User: How does this antibody Fv sit on its target, a helix-turn-helix DNA binding domain protein from Caudoviricetes?

Target: MTTKIPAPRIPLSPLTAIENFLDVWGDPHLLYDIAGQLTCREFEALADLMLSLGADPGTVAEFEEAHASQDECGDMHCQCEHEECIKEREV

Starting design: VH: EVQLVQSGAEVKKPGESLKISCKGSGYTSTSSWIGWVRQMPGKGLEWMGIIRPSNGDTRYSPSFQGQVTISADKSITTAYLQWSSLKASDTAMYYCARAVVMYVLRYWGQGTLVTVSS VL: DIVMTQTPLSSPVTLGQPASISCRSSQSPGEFHGITLFSWLQQRPGQPPRLLIYDVSDRQSGVPDRFSGSGAGTDFTLKISRVEAEDVGVYYCMQNHGYITTFGGGTKVEIK

Computed backbone of the complex, before any changes:
């Protein structure tokens, strides 16, 4: 009985949760640093969520450019014309 | 800690120009907005307009459209409020405030007192 | 334009007694992903405004639980269950509809 089980995470109020998300994920340095580590589906989910929550479209566009330039074909989606990358973006 | 630090108090004469500033710190997001709010002596709060500094998207209250210019310098996270020709009726406290989501003014600067008198 | 009408204009209150402030808007505040864009601000004497309540009833971090907000549609209420000396100041309702922000005229709370 000595295993520490963390208390359940208490949800933030909706507005606070959205604000905290945009405060963290609106940082261009963070986005640049992580862009190449994301799969195409991971990138698309984040970018789409950011835009739906009112993030600066210019910041999201720079994030997309960073993802494309840092991504390698074969493992992650990129801006190249590789068929598998194109299919993943269209799902 | 999020901080908005405004430029110091101003004493001006009618007809002079003025540009006051609001410098943000403690956050790195470029998605926020900076709003400007006027409070005339002994009166309530009046929304003047808002700007997204990262891209310069600026929206004015109809009451203040054409009366002031709101601008920003994203490289130093600073928003500005300026008049080309001050009037005595511009005497007021001016606050900036930061909105993260949907223009909700959450974080407020300390205020800049502008006094316009002959 | 949306007009926000606060009552009362002034609320002198005995320490430890409740205070109630009403705000009526000429039309409903904006909504965003199920969030009602209606807030209360507190302005203590000589200080800038600070956010007190958002999304009608959610307290900003650090705001004591003696402050509560309620309402729907066009009618909103801020209550202070037991007024303390530090609660002296002017309270403003604030709403957002699109990019437009509108404030109520303010309610002065003071100790009598």
């Amino acid at each position: 009985m000595t295993t520490k089980i963390p208390a359940p995470r208490i949800p933030l109020s909706p507005l606070t949760a959205i604000e905290n998300f945009l405060d963290v994920w609106g940082d261009p340095h963070l986005l640049y640093d992580i862009a190449g580590q994301l799969t195409c589906r991971e990138f698309e989910a984040l970018a789409d969520l950011m835009l739906s929550l009112g993030a600066d479209p210019g910041t999201v566009a720079e994030f997309e450019e960073a993802h494309a330039s840092q991504d390698e074909c074969g493992d992650m989606h990129c801006q190249c014309e590789h068929e598998e990358c194109i299919k993943e973006r269209e799902v | 800690e999020v901080q908005l630090v405004q430029s110091g108090a101003e004493v001006k004469k009618p007809g002079e120009s003025l540009k006051i500033s609001c410098k943000g710190s403690g956050y790195t997001s470029t998605s926020s907005w900076i709003g400007w709010v006027r409070q005339m002596p002994g009166k309530g709060l009046e929304w003047m307009g808002i700007i997204r500094p990262s891209n310069g998207d600026t929206r004015y209250s109809p009451s203040f459209q054409g009366q002031v210019t709101i601008s920003a310098d994203k490289s130093i996270t600073t928003a500005y409020l300026q008049w080309s020709s001050l009037k005595a009726s511009d005497t007021a406290m001016y606050y900036c405030a930061r909105a993260v989501v949907m223009y909700v003014l959450r974080y407020w600067g300390q205020g800049t007192l502008v006094t316009v008198s002959s | 334009d949306i007009v926000m009408t606060q009552t009362p204009l002034s609320s002198p209150v005995t320490l430890g007694q409740p205070a109630s402030i009403s705000c009526r808007s000429s039309q409903s505040p904006g909504e965003f992903h199920g969030i009602t864009l209606f807030s209360w601000l507190q302005q203590r004497p000589g200080q800038p405004p600070r956010l007190l309540i958002y999304d009608v009833s959610d307290r900003q971090s650090g705001v004591p639980d003696r402050f509560s907000g309620s309402g729907a549609g066009t009618d909103f209420t801020l209550k202070i269950s037991r007024v303390e000396a530090e609660d002296v100041g002017v309270y403003y309702c604030m709403q957002n509809h699109g990019y437009i922000t509108t404030f109520g005229g303010g309610t002065k709370v003071e100790i009598k």

Reply: All structures and binding effects here are computed predictions, not measurements. HC and LC mark the binder's heavy and light chains, unprefixed residues are the target's, and numbering is sequential along each chain.

In CDR-H1, HC T28, S29, T30 and S31 lie against the target around G26 and D56, forming hydrogen bonds largely to its backbone. CDR-H2 also meets D56. In CDR-H3, HC R98 and HC R106 form salt bridges with D23 and E19 respectively, while HC V100 and HC V101 rest on the same helix. The light chain covers nonpolar P14, L15, I18 and L53.

User: Should the HC R52H + LC H33L candidate be considered a downgrade from the starting design?

Reply: Yes, a large predicted downgrade. HC R52 hydrogen-bonds to the G54 backbone and leans on D56, while LC H33 bonds to the S52 backbone. Histidine lacks arginine's reach and leucine's side chain cannot hydrogen-bond, so both links may fail. No reliable pose emerges, and neither change can be singled out.

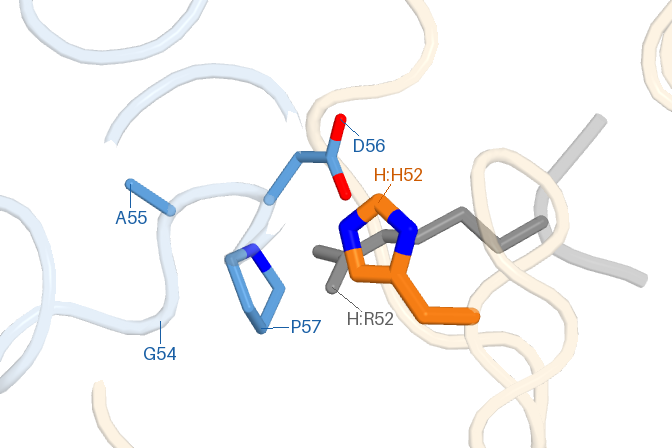
HC R52H near G54, A55, D56 and P57, with the old side chain gray, the new one orange and target residues blue. In every panel, a dashed line is a polar contact in that particular model; a bond that most other predictions lack is treated as absent in the text.

User: What would you expect HC S31I to do to binding strength?

Reply: I expect it to weaken binding. The serine touches A55 and hydrogen-bonds to the D56 backbone, whereas isoleucine rests against D23. HC T28 also loses D27, and HC S29 its bond to L22, suggesting that a nonpolar side chain here unsettles the loop.

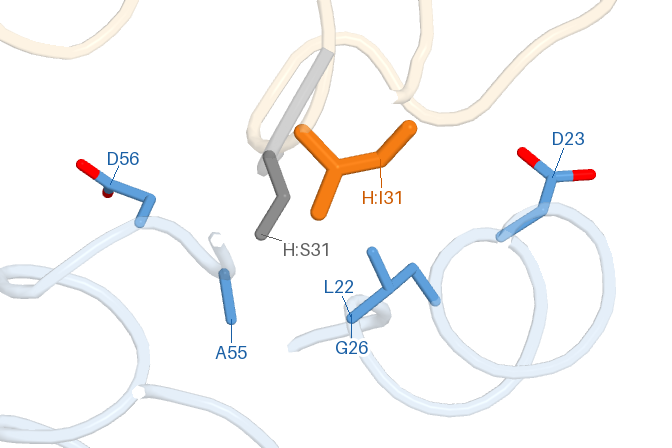
HC S31I with L22, D23, A55 and D56.

User: After LC I35F, how well does the antibody bind?

Reply: About as well as before, by prediction. This CDR-L1 residue keeps P14 and L15 and adds I18, and LC F32 reaches L15. However, HC V101 loses L15 and I18, so packing seems merely redistributed. The starting design stays.

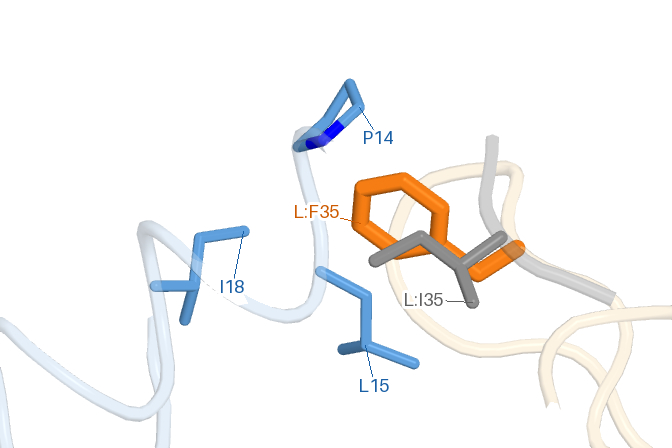
LC I35F with P14, L15 and I18.

User: Is HC S54D predicted to improve on the best design so far?

Reply: No, it is a large predicted step backward. This CDR-H2 serine hydrogen-bonds to D56. A larger, charged group may fit poorly so close to that carboxylate, though there is no dependable pose to check.

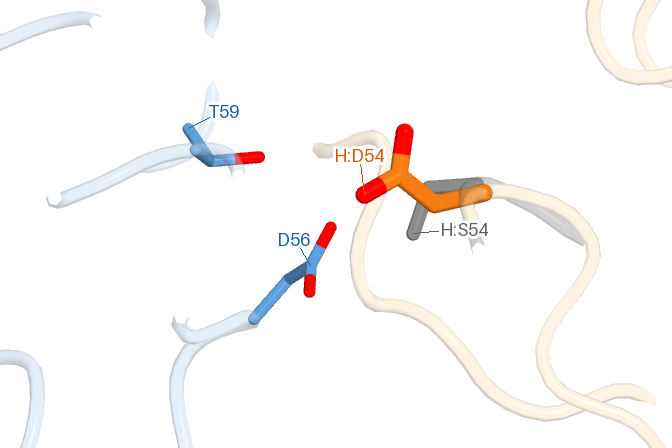
HC S54D overlaid on the earlier design's pose, beside D56 and T59.

User: Is HC S31N + LC H33F a downgrade?

Reply: Yes, a predicted downgrade. HC N31 keeps the serine's contacts and adds packing and a backbone hydrogen bond at L22. LC F33 lies against S52 and L53 but gives up histidine's bond to the S52 backbone. That loss may outweigh the gains, although this pair alone cannot show it.

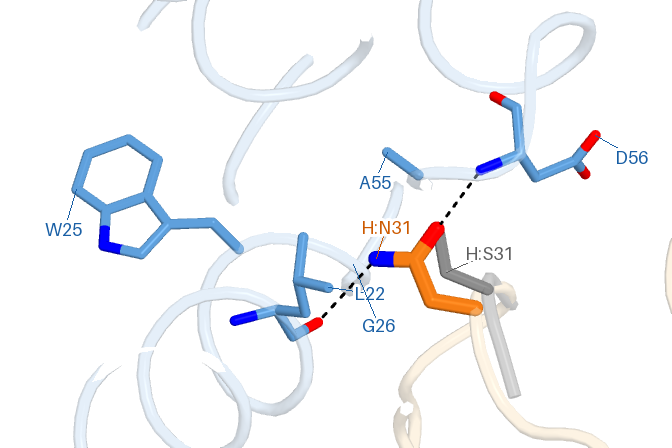
HC S31N with L22, G26, A55 and D56.

User: What should HC T30I + HC Y107N do to binding, if anything?

Reply: They are expected to weaken it. Isoleucine still touches P28 but loses threonine's hydrogen bonds to G26 and T59, and neighboring bonds to D27 and L22 disappear. HC Y107 only grazes D23, and its replacement makes no lasting contact. New contacts elsewhere with D56, L15 and T16 apparently cannot compensate, though the two changes' effects are not separated.

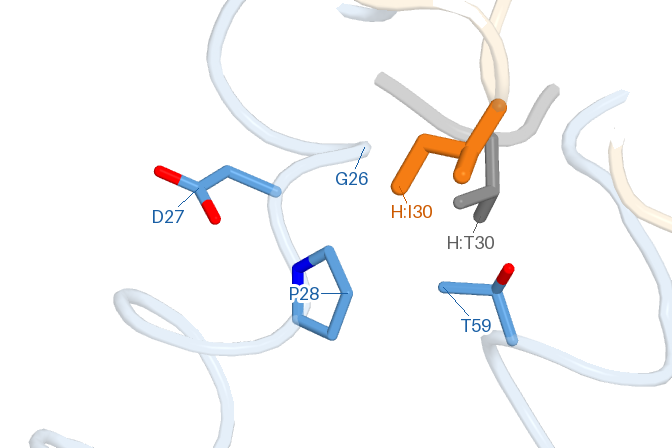
HC T30I with G26, D27, P28 and T59.

User: How well does it bind after HC S31L + LC I35M?

Reply: Less well, according to the prediction. Leucine removes the hydroxyl that bonds to the D56 backbone, and methionine puts a more flexible chain where isoleucine meets P14 and L15. Either could matter, and the candidate cannot be placed with confidence.

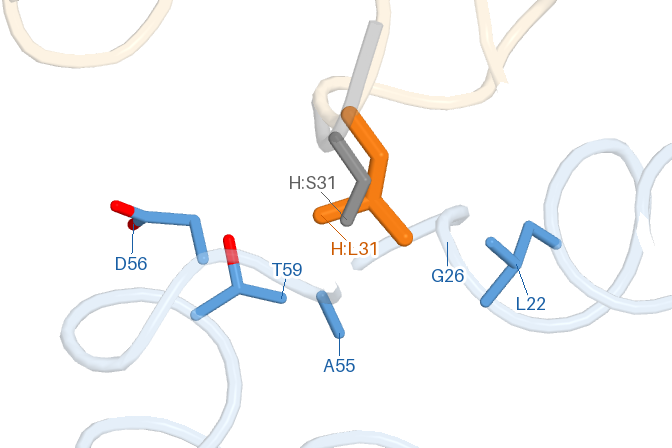
HC S31L with L22, A55, D56 and T59.

User: Is HC R106H an improvement?

Reply: No, it is predicted to be far worse. Arginine lies against E19 and forms a salt bridge with it. Histidine is shorter and mostly uncharged, so it probably cannot keep that pairing, though its placement is uncertain.

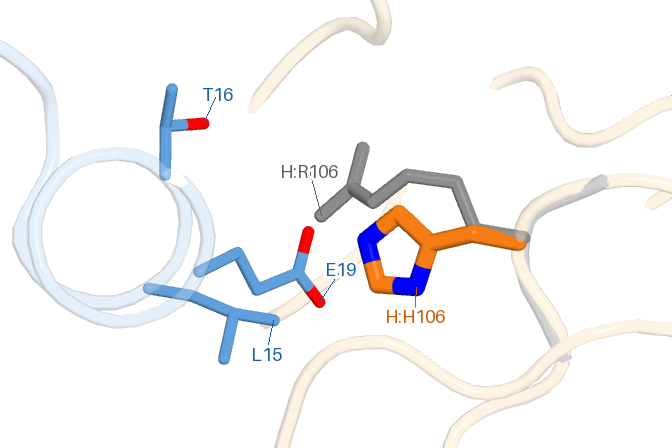
HC R106H overlaid on the earlier design's pose, beside L15, T16 and E19.

User: Should HC S54K count as a downgrade?

Reply: Yes, a severe one in the prediction. Lysine might seem a natural partner for D56, yet no trustworthy pose results. Since both charges fare badly, the site probably needs serine's small size and short hydrogen bond.

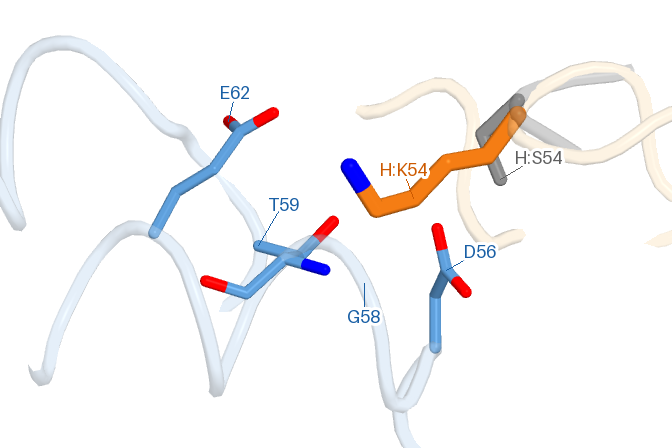
HC S54K overlaid on the earlier design's pose, beside D56, T59 and E62.

User: What would you expect from HC V100M?

Reply: Stronger predicted binding, making this the best design so far. Methionine touches the same E19, L22 and D23 as valine, while LC F32 loses I18. The contacts do not explain the gain, but a longer, flexible side chain may fit the helix surface more closely.

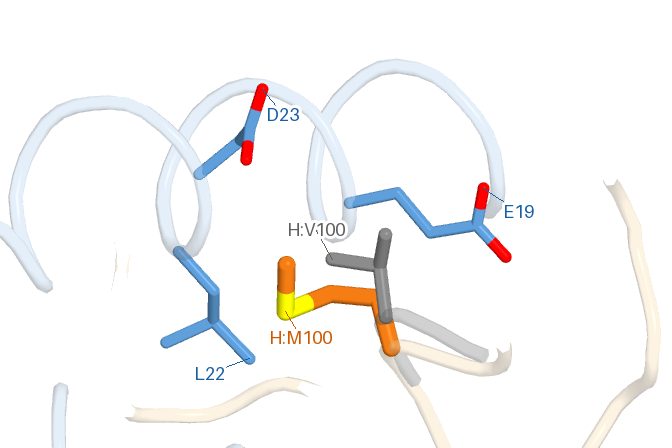
HC V100M with E19, L22 and D23.

User: With that carried forward, how well does it bind after HC N55S?

Reply: About as well as before, by prediction, so the change is not kept. Asparagine hydrogen-bonds to D56, which serine hardly reaches. That bond seems dispensable, perhaps because other residues also hold D56.

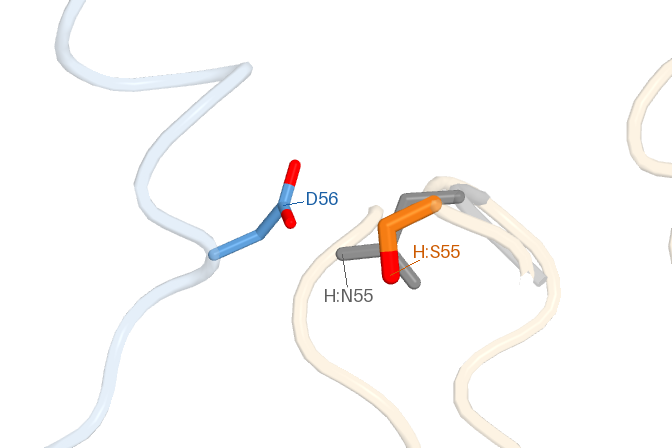
HC N55S beside D56.

User: Does HC T30N improve on the best design so far?

Reply: No, it is a predicted step backward. Asparagine preserves the main-chain bond with G26, the P28 contact and the bond to T59. What disappears is the side-chain bond to the G26 backbone, suggesting that the placement of threonine's hydroxyl matters.

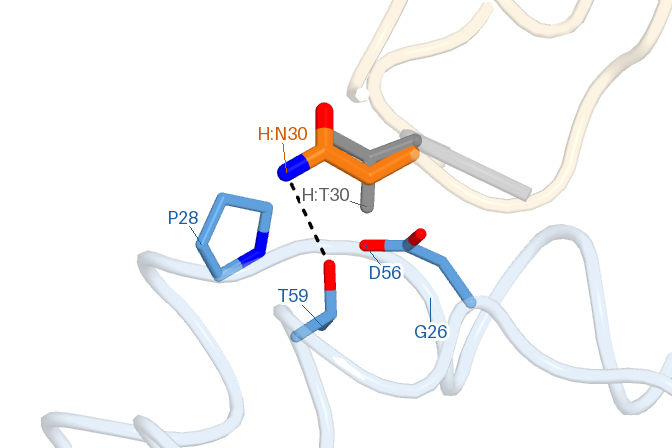
HC T30N with G26, P28 and T59.

User: Would HC V101K + LC F32H be a downgrade?

Reply: Yes, a large predicted downgrade. HC V101 sits against L15, I18 and E19, and LC F32 against L53. Both changes bring polarity to a mostly greasy surface, which may be the problem. No convincing pose emerges, and either change could be responsible.

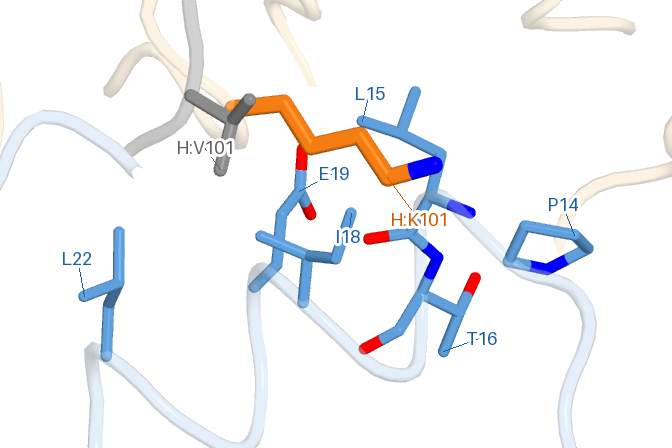
HC V101K overlaid on the earlier design's pose, beside L15, I18 and E19.

User: What would HC S31N alone do to binding?

Reply: It is predicted to strengthen it, and joins HC V100M in the best design so far. Asparagine keeps A55, adds packing against L22, and hydrogen-bonds to the backbones of both L22 and D56. Its amide apparently spans a gap that serine cannot. This points to LC H33F as the liability in the earlier pair, although that candidate also lacks HC V100M.

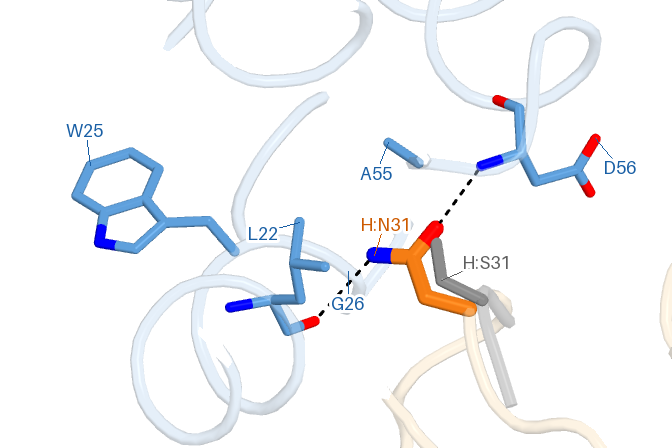
HC S31N with L22, W25, A55 and D56.

User: After HC M102P + LC Y54N, how well does it bind?

Reply: Better than before, by prediction, so both are carried forward. Neither residue at HC 102 touches the target steadily. In the framework, LC Y54 hydrogen-bonds to S13 and T16 and touches L15, while asparagine keeps only L15. LC F32 regains I18 and LC H33 adds L53, but HC V101 loses its contacts. Proline may reshape CDR-H3, yet the contacts give no clear explanation, and neither change earns the credit alone.

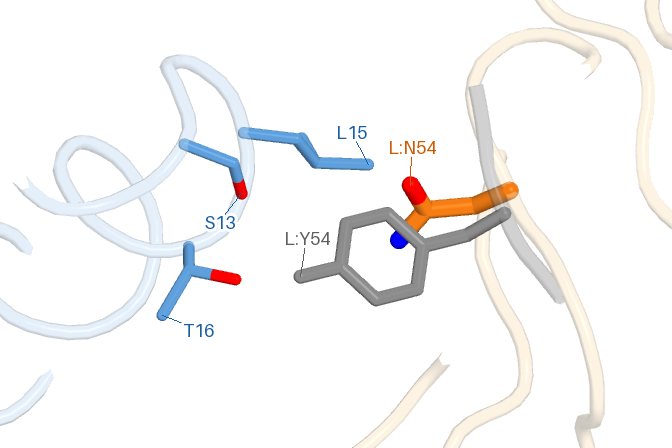
LC Y54N with S13, L15 and T16.

User: Is HC T30E + HC R106G an improvement?

Reply: No, it is a large predicted step backward. Glutamate keeps P28 but loses the bonds to G26 and T59, and glycine removes the E19 salt bridge. HC S29 also lets go, while HC T28 picks up D23. Both positions resist other substitutions, so both changes may contribute.

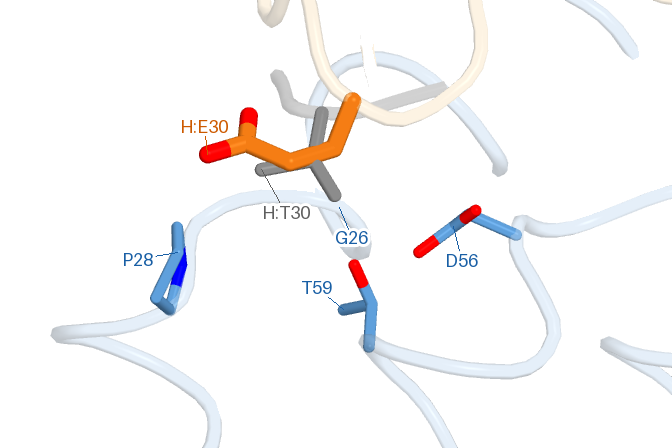
HC T30E with G26, P28, D56 and T59.

User: Which design is best overall?

Reply: The one carrying HC S31N + HC V100M + HC M102P + LC Y54N. It is predicted to bind far better than the start, with moderate confidence in the modelled interface.

Final design: VH: EVQLVQSGAEVKKPGESLKISCKGSGYTSTNSWIGWVRQMPGKGLEWMGIIRPSNGDTRYSPSFQGQVTISADKSITTAYLQWSSLKASDTAMYYCARAMVPYVLRYWGQGTLVTVSS VL: DIVMTQTPLSSPVTLGQPASISCRSSQSPGEFHGITLFSWLQQRPGQPPRLLINDVSDRQSGVPDRFSGSGAGTDFTLKISRVEAEDVGVYYCMQNHGYITTFGGGTKVEIK

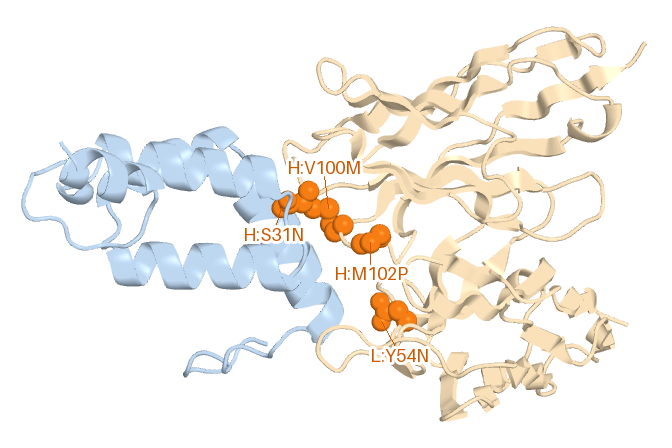
The final complex, with the target pale blue, the binder pale orange and side chains that differ from the start as orange spheres.

User: What does this target want from a binder?

Reply: The predictions favor neutral, well-placed hydrogen bonders: threonine at HC 30 for G26 and T59, asparagine at HC 31 to bridge L22 and D56, and serine at HC 54 for D56. They favor arginine at HC 106 for E19 and methionine at HC 100 against the helix. HC R98 pairs with D23 but is untested, while the case for HC R52 and LC H33 as backbone partners rests on paired changes.

Nonpolar side chains at LC 32, LC 35 and HC 104 cover the patch formed by P14, L15, I18 and L53. LC 35 tolerates phenylalanine and HC 55 serine, while HC P102 and LC N54 are supported only together.

The predictions argue against either charge at HC 54, bulky nonpolar residues at HC 31, replacing HC T30 or HC R106 and, less certainly, putting charge against the greasy patch.